# Designing a minibinder against a DUF6265 domain-containing protein

The target is a DUF6265 domain-containing protein.

Target sequence: MFQKITLLALVLVAVSCQKKDSTEKDKIKVADWLIGNWENKSPEGVLTENWQKLNDSTFSASSYFIKEKDTIHLENIVLSQKEETLTYFATVKGQNDDKPVAFQSTAESDKQLVFENPKHDYPQKITYTKGANNTLTAEISGNLNGKPSSEKFVMTKK

Starting binder: QVNPSSSNQMMAFRAEQLKKLLAEAERSGKPELEELKEKLKKLIADLEEVVANADDNDSEEGAARRQDLTVQFISIVMDVQKALQ

Here is the predicted structure of the unmutated complex.
């Protein structure tokens, strides 16, 4: 059976539970700026990533590609805080048996969020950077087949 | 940070994925896929060109080109998979 080809090639399940300073209880609030609907419009179609707050400790997102009246679901994301640990769970359709892969937050600021999984084949790092004019840049990066690789996706808030 | 070929491995990976998809489209024999097969061939060539010329890719122009090719990749995979169903 032919496997579907999925854009954001991802990824393995790994969870790292390390406690940090108890003053970091609201790490997920630093990510509030992600909440909203983000898009990249092109002649080929519209790439979207839509973030919503589920509760005080959990955000979710879905990404889609929309071409005319057709839509393909690319990825689901869950951003979840447990104690002092903020974890980014990515589920890419058609990869890893549709199982989520976990990336632990390693940096949180009002302009940048960094999530890492050094045991993952690729990527090992996901970065969200807040830009000017209601933009964001999502970057995946790491070692792919023994060589550095990175890719950026620029989106604008609807 | 290590430089300029950092994004070229993903483009090479995508080119190989499209070659597999093209082979499946050719094997299907469906006439409605002929235009899509030509689009696949063109995108494969464009991806391979970026890989071959991936010298210094820190430029904004290089990043924009790679993003454009990625969107084209999503679009054509969607079209071909729909047509193969």
């Amino acid at each position: 059976m032919f496997q579907k080809i999925t854009l954001l090639a991802l990824v393995l399940v790994a969870v790292s539970c390390q406690k940090k300073d108890s003053t970091e209880k609201d790490k997920i609030k630093v990510a509030d700026w992600l909440i909203g609907n983000w898009e990249n419009k092109s002649p080929e179609g519209v790439l979207t990533e839509n973030w919503q707050k589920l509760n005080d400790s959990t955000f979710s997102a879905s990404s889609y590609f929309i071409k005319e009246k057709d839509t393909i679901h690319l990825e689901n994301i869950v951003l979840s805080q447990k104690e002092e640990t903020l974890t980014y769970f990515a589920t890419v359709k058609g990869q890893n048996d549709d199982k989520p892969v976990a990336f632990q937050s390693t940096a949180e600021s009002d302009k940048q969020l960094v999530f890492e999984n050094p045991k993952h084949d690729y990527p090992q790092k996901i970065t969200y950077t807040k830009g000017a004019n209601n933009t964001l840049t999502a970057e995946i990066s790491g070692n792919l087949n023994g060589k550095p690789s990175s890719e950026k996706f620029v989106m604008t808030k609807k | 940070q290590v430089n300029p070929s950092s994004s070229n491995q993903m483009m090479a990976f995508r080119a190989e994925q499209l070659k597999k998809l093209l082979a499946e489209a050719e094997r299907s024999g469906k006439p409605e896929l002929e235009e899509l097969k030509e689009k696949l061939k063109k995108l494969i060539a464009d991806l391979e060109e970026v890989v071959a010329n991936a010298d210094d890719n820190d430029s904004e122009e290089g990043a924009a080109r790679r993003q454009d090719l990625t969107v084209q990749f999503i679009s054509i995979v969607m079209d071909v998979q729909k047509a193969l169903q």

Every structure and binding verdict here comes from prediction rather than measurement.

## Q to F at position 81

Problem: Binder Q81, on helix 3, grazes target I5. What is your call on F here: keep, cut, or indifferent?

Solution: Indifferent; predicted binding is about flat, and the starting design remains the incumbent. F81 meets target F89 and P100, but in a different pose that offers no evident advantage.

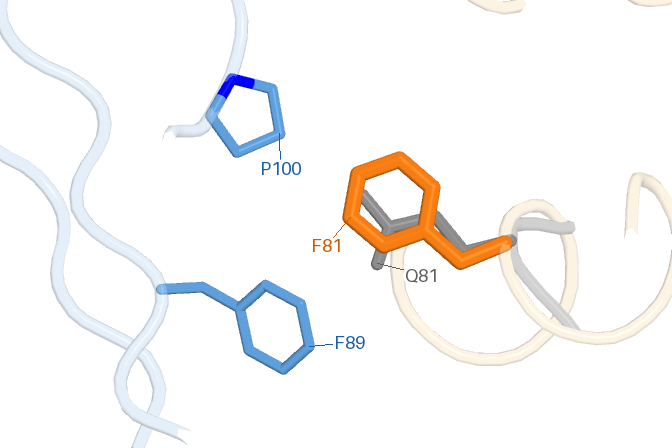
Q (gray) to F (orange) at position 81, near target F89 and P100 (blue), with the old binder overlaid on the new pose. Each close-up shows one of several predicted models, with close polar atoms joined by dashes; the text goes by what most predictions agree on, which may be fewer bonds.

## Q to L at position 9

Problem: Binder Q9, on helix 1, rests against target L144 and K147. How would L change the interaction?

Solution: It likely wouldn't change its predicted strength, so the incumbent stays. The pose shifts and binder S6 gains a hydrogen bond to target P148's backbone, but L9 touches only K147.

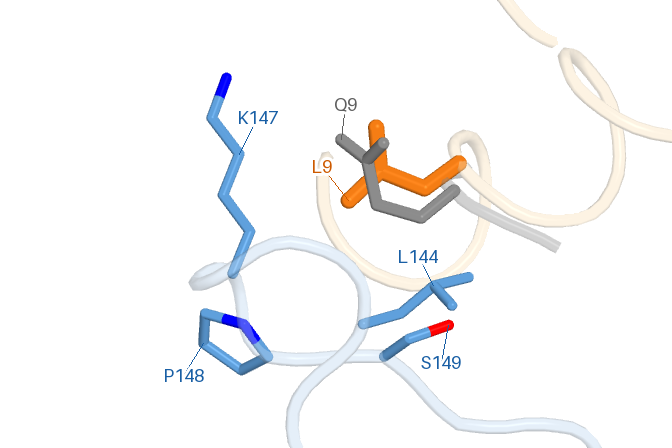
Q to L at position 9, near target L144, K147, P148 and S149.

## S to A at position 7, R to H at position 14

Problem: On binder helix 1, S7 brushes target S149 and S150, while R14 forms a salt bridge with target E151. Is binding diminished with A7 and H14?

Solution: No; predicted binding is enhanced, and this variant becomes the incumbent. A7's backbone hydrogen-bonds to S150, and H14 to E151. Binder S6 and M10 gain contact with S150, while binder F13 replaces Q9 against target L144. The shifted helix may sit better, though neither swap can be credited alone.

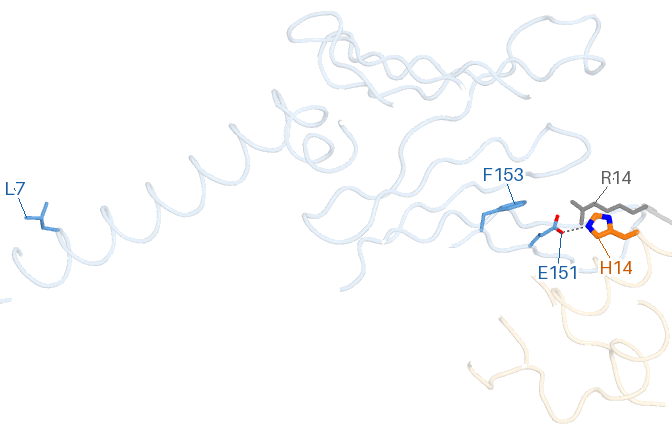
R to H at position 14, near target L7, E151 and F153.

## I to L at position 74

Problem: Binder I74, on helix 3, lies against target F65. Does L confer improved recognition?

Solution: Yes, predicted recognition improves, and L74 is carried forward. Its partner is still F65, so the contacts don't explain the gain; leucine's different branching may fit the ring better.

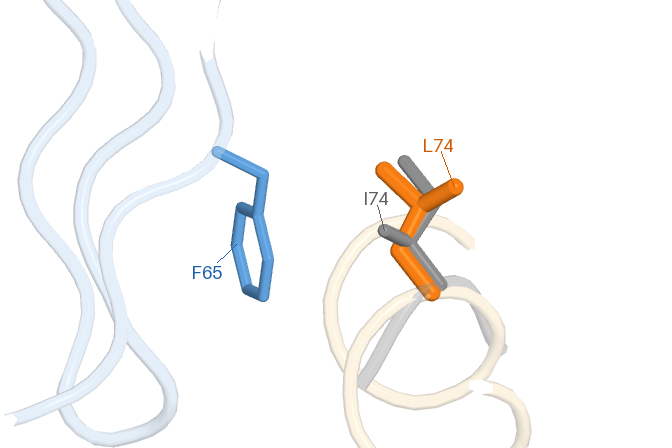
I to L at position 74, beside target F65.

## V to Q at position 71

Problem: Binder V71, on helix 3, also touches target F65. Does Q sacrifice binding strength?

Solution: Yes, much predicted strength is sacrificed, so V71 stays. No reliable pose emerges. A longer, polar side chain probably suits this aromatic surface poorly.

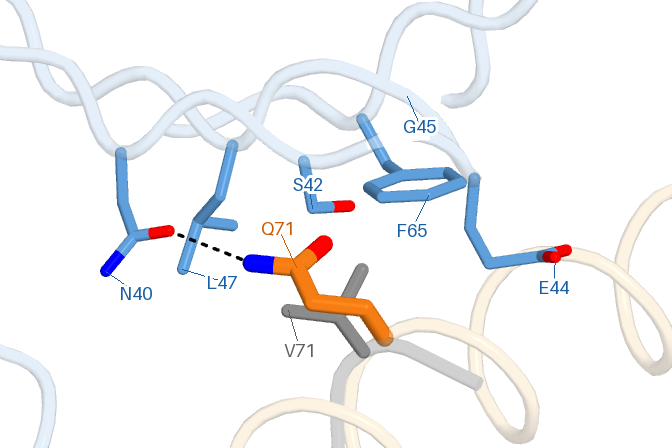
V to Q at position 71, near target E44, L47 and F65.

## S to A at position 6, V to K at position 71

Problem: Binder S6, on helix 1, lies along target P148 to S150 and hydrogen-bonds to S150; binder V71 touches target F65. Is the effect of A6 and K71 on affinity positive, negative, or null?

Solution: Strongly negative in the prediction, and the incumbent holds. The binder cannot be placed with confidence. Burying a charge against F65 is a plausible cause, though the swaps are not separated.

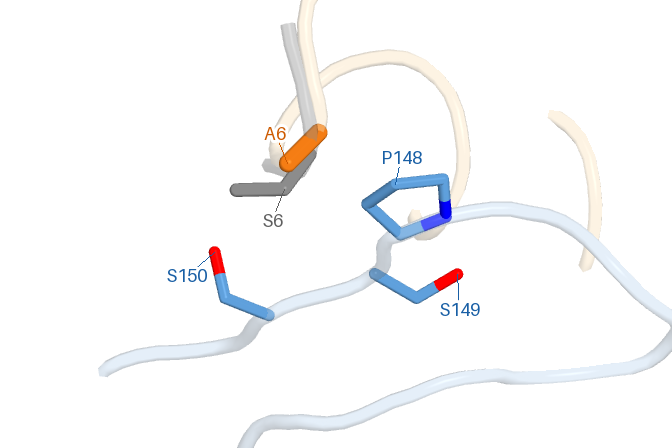
S to A at position 6, overlaid on the earlier pose near target P148, S149 and S150.

## T to I at position 70, K to N at position 82

Problem: On binder helix 3, T70 hydrogen-bonds to target E151, and K82 forms a salt bridge with target D70. Make a call on I70 with N82: keep, cut, or indifferent?

Solution: Indifferent; computed binding hardly moves, and neither swap is retained. I70 leans on target E151 and F153, while N82 only skims D70. Added packing may offset the lost polar bonds.

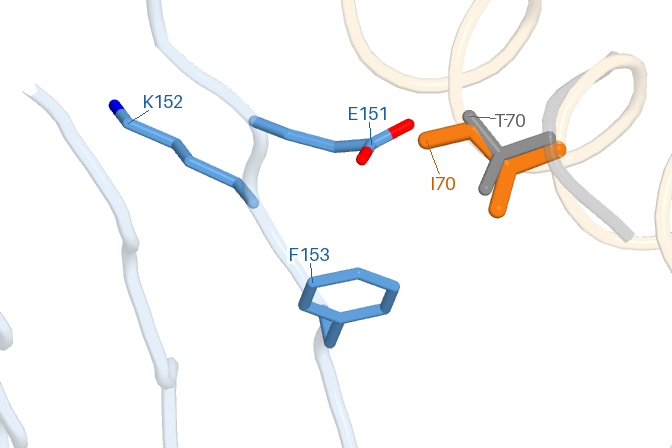
T to I at position 70, near target E151, K152 and F153.

## Q to N at position 9, S to Y at position 75, M to E at position 78

Problem: Binder Q9 touches target K147 and S149. On binder helix 3, S75 hydrogen-bonds to target E44 and K67, and M78 covers target F65, K67, D70 and I72. How would N9, Y75 and E78 change the interaction?

Solution: They are predicted to weaken it, so all are dropped. In a different pose, N9 loses steady contact, Y75 meets target S80, K82 and F89, and E78 meets target A102. Tyrosine's bulk, or glutamate's charge near D70, may disfavor the original site.

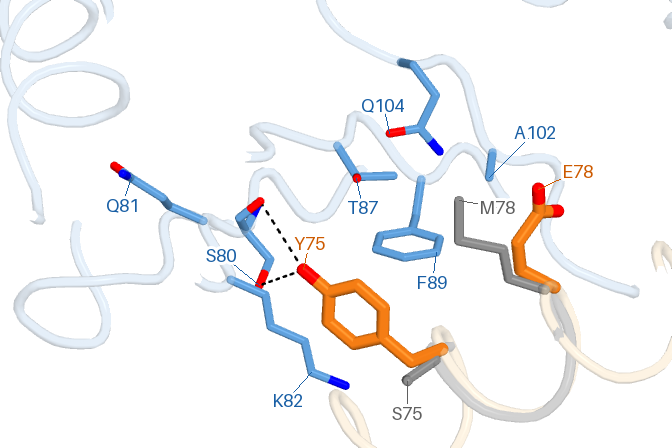
S to Y at position 75 and M to E at position 78, near target S80, K82, F89 and A102, with the old binder overlaid on the new pose.

## K to R at position 19

Problem: Binder K19, on helix 1, has no lasting target contact. Is binding diminished in the R19 variant?

Solution: No, predicted binding is essentially unchanged, and the incumbent stays. R19 keeps the charge and likewise finds no partner.

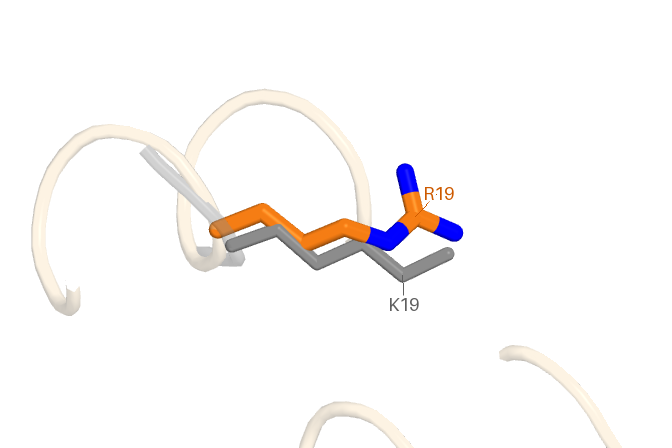
K to R at position 19, with no target residue nearby.

## A to V at position 63

Problem: Binder A63, on helix 3, makes no consistent contact. Does V confer improved recognition of the target?

Solution: Yes, modelled recognition improves, and V63 joins the incumbent. It reaches target K152, which also gains a salt bridge with binder D58. Valine may brace the lysine's hydrocarbon stem.

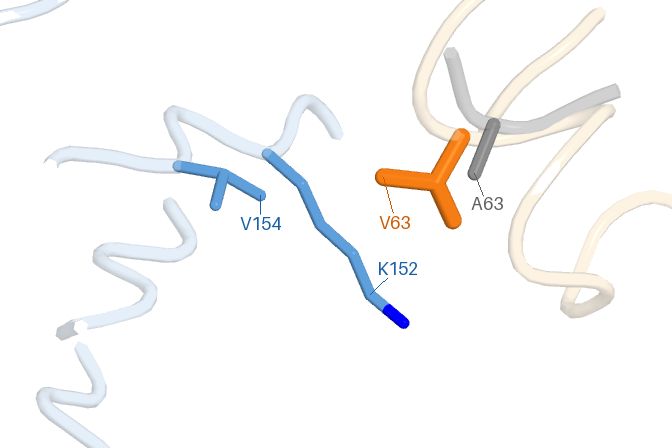
A to V at position 63, near target K152 and V154.

## S to A at position 6, N to A at position 8

Problem: On binder helix 1, S6 contacts target P148 to S150, while N8 has no steady partner. Does A at both positions sacrifice binding strength?

Solution: Yes, predicted strength falls, and the pair is dropped. A6 keeps the backbone pairing with S150 but loses the side-chain hydrogen bond and packing against P148 and S150. Those losses may matter, but so may A8.

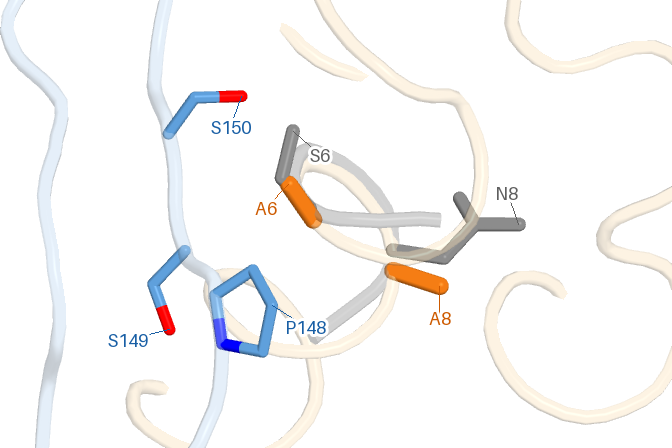
S to A at position 6 and N to A at position 8, near target P148, S149 and S150.

## S to N at position 6, H to K at position 14, L to E at position 74

Problem: Binder S6 and H14 hydrogen-bond to target S150 and E151 respectively, and binder L74 touches target F65. Is the effect of N6, K14 and E74 on affinity positive, negative, or null?

Solution: The computed effect is sharply negative, and the incumbent holds. No dependable pose is found. A carboxylate against F65 is one suspect among these swaps.

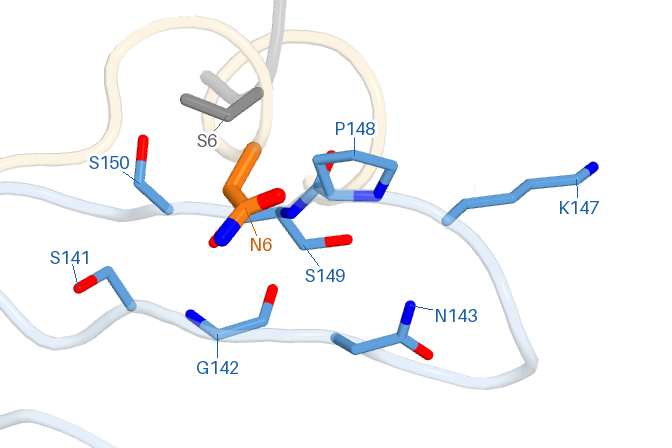
S to N at position 6, overlaid on the earlier pose near target K147 to S150.

## V to Q at position 71, alongside V63

Problem: With V63 in the binder, V71 still touches target F65. What is your call on Q71: keep, cut, or indifferent?

Solution: Cut; predicted binding worsens greatly. Q71 touches F65 and hydrogen-bonds to target N40 and S42, but these bonds apparently don't repay the cost of taking an amide out of water.

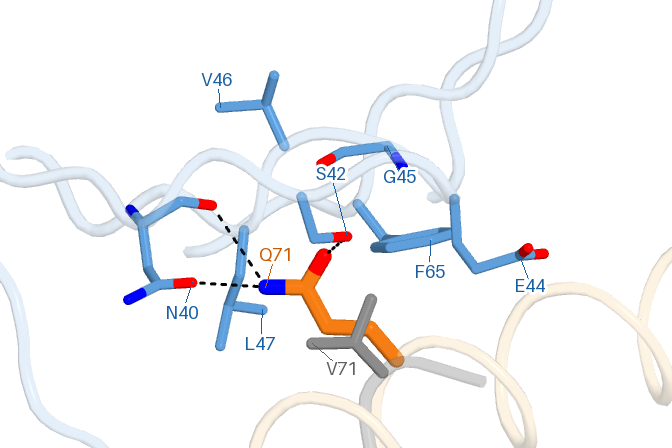
V to Q at position 71, near target N40, S42 and F65.

## A to G at position 7

Problem: Binder A7 hydrogen-bonds through its backbone to target S150. How would G change the interaction?

Solution: It is expected to weaken it, so A7 stays. The bond survives, leaving the contacts uninformative. Glycine's flexibility may loosen the start of helix 1.

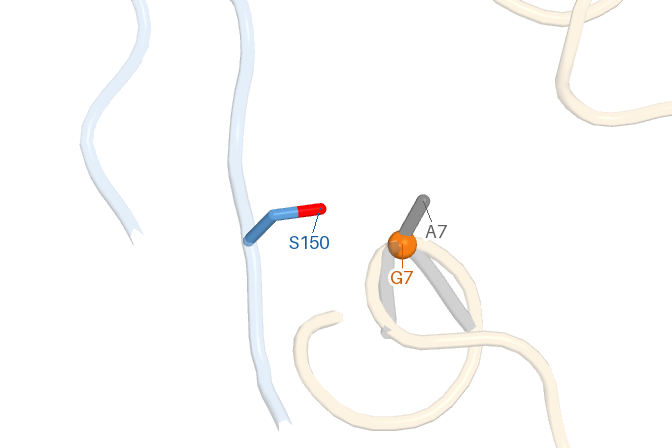
A to G at position 7, near target S150, with the old binder overlaid on the new pose.

## S to A at position 6, N to D at position 57, M to H at position 78

Problem: Binder S6 contacts target P148 to S150, binder loop residue N57 has no stable partner, and binder M78 touches target K67, D70, T71 and I72. Is binding diminished with A6, D57 and H78?

Solution: No; predicted binding is enhanced, and all three enter the incumbent. A6 keeps the backbone pairing with S150, D57 stays unengaged, and H78 hydrogen-bonds to D70 while touching I72. That new bond could explain the gain, but no variant isolates it.

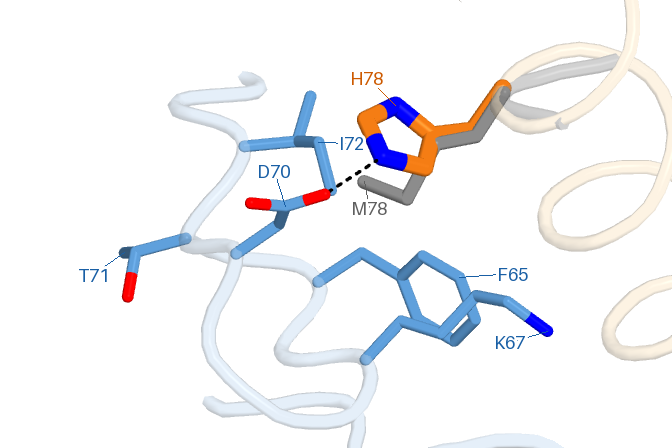
M to H at position 78, near target K67, D70 and I72.

## V to Q at position 71, alongside H78

Problem: Binder V71 now nestles against target L47 and F65. Does Q confer improved recognition here?

Solution: No, predicted recognition is far worse, and V71 remains. The variant has no trustworthy pose, again suggesting that this hydrophobic patch disfavors a polar group.

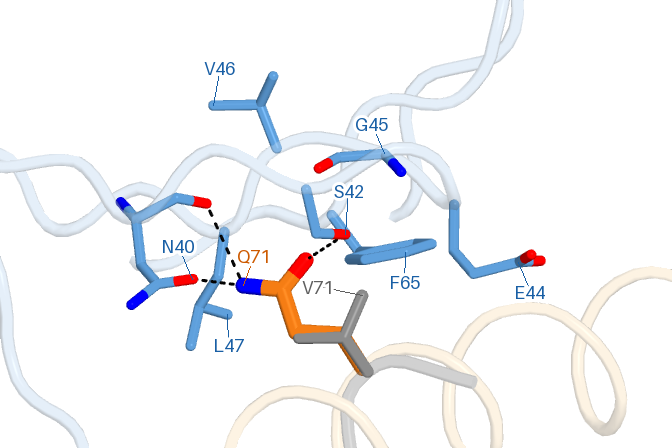
V to Q at position 71, near target L47 and F65.

## L to I at position 47, V to Q at position 71, H to M at position 78

Problem: The binder's own L47, on helix 2, has no steady target contact. Binder V71 touches target L47 and F65, and binder H78 hydrogen-bonds to target D70. Do I47, Q71 and M78 sacrifice binding strength?

Solution: Yes, modelled strength drops steeply, and the incumbent stands. No convincing pose appears. Q71 probably suffices, since it causes a large loss alone.

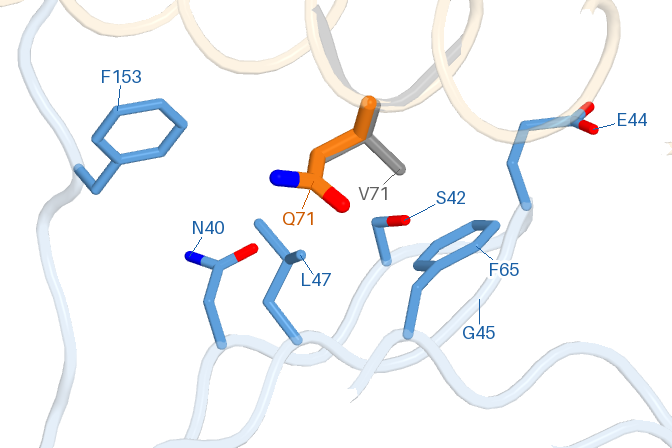
V to Q at position 71, overlaid on the earlier pose near target L47, F65 and F153.

## V to M at position 63

Problem: Binder V63 sits against target K152. Is the effect of M on affinity positive, negative, or null?

Solution: Negative, by prediction, so V63 stays. M63 scarcely meets K152, although binder T70 gains contact with target F153. Valine seems to fit this spot better than either short alanine or long, flexible methionine.

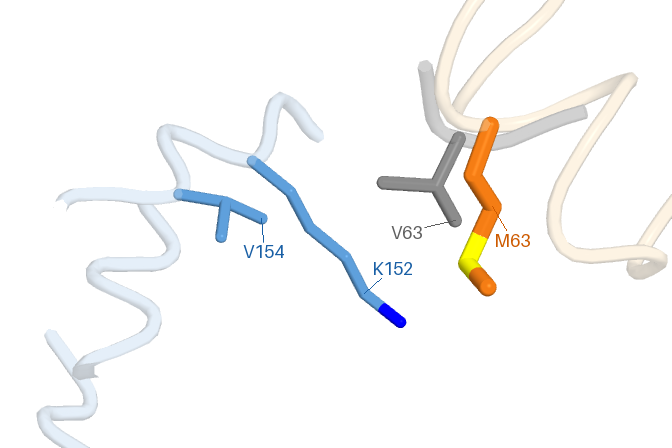
V to M at position 63, near target K152 and V154.

## What this target wants

The best design carries A6, A7, H14, D57, V63, L74 and H78. It is predicted to bind far better than the start, with a confidently modelled interface.

Final binder: QVNPSAANQMMAFHAEQLKKLLAEAERSGKPELEELKEKLKKLIADLEEVVANADDDDSEEGVARRQDLTVQFLSIVHDVQKALQ

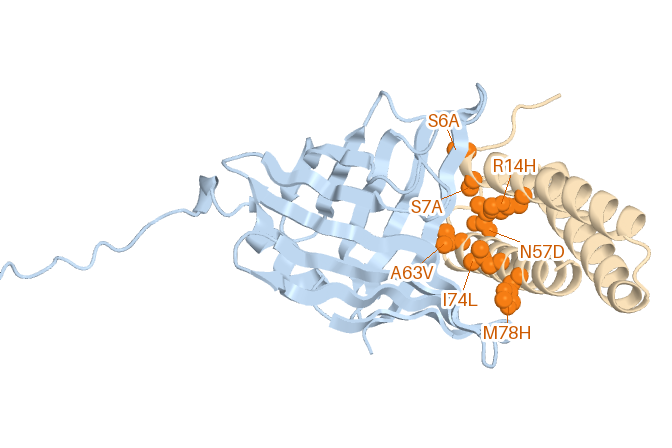
The final complex, with the target pale blue, the binder pale orange and changed side chains as orange spheres.

The predictions favor a hydrophobic center on binder helix 3: V71 against target L47 and F65, and L74 against F65. Further along, compact V63 suits target K152.

Polar contacts surround that center. Binder Q67 hydrogen-bonds to target N40 and V154, and binder S75 to target E44 and K67. Binder D79 pairs with target K67, and binder H78 and K82 with target D70. Binder positions 70 and 82 tolerate a joint swap.

On helix 1, the favored design has small A6 and A7 bonding through their backbones to target S150, hydrophobic M10 and F13 covering target L144, and H14 hydrogen-bonding to target E151.

Above all, the predictions discourage long polar or charged side chains at binder position 71. They also disfavor G7 and M63 and, less certainly because these come only in combinations, E74, Y75 and E78.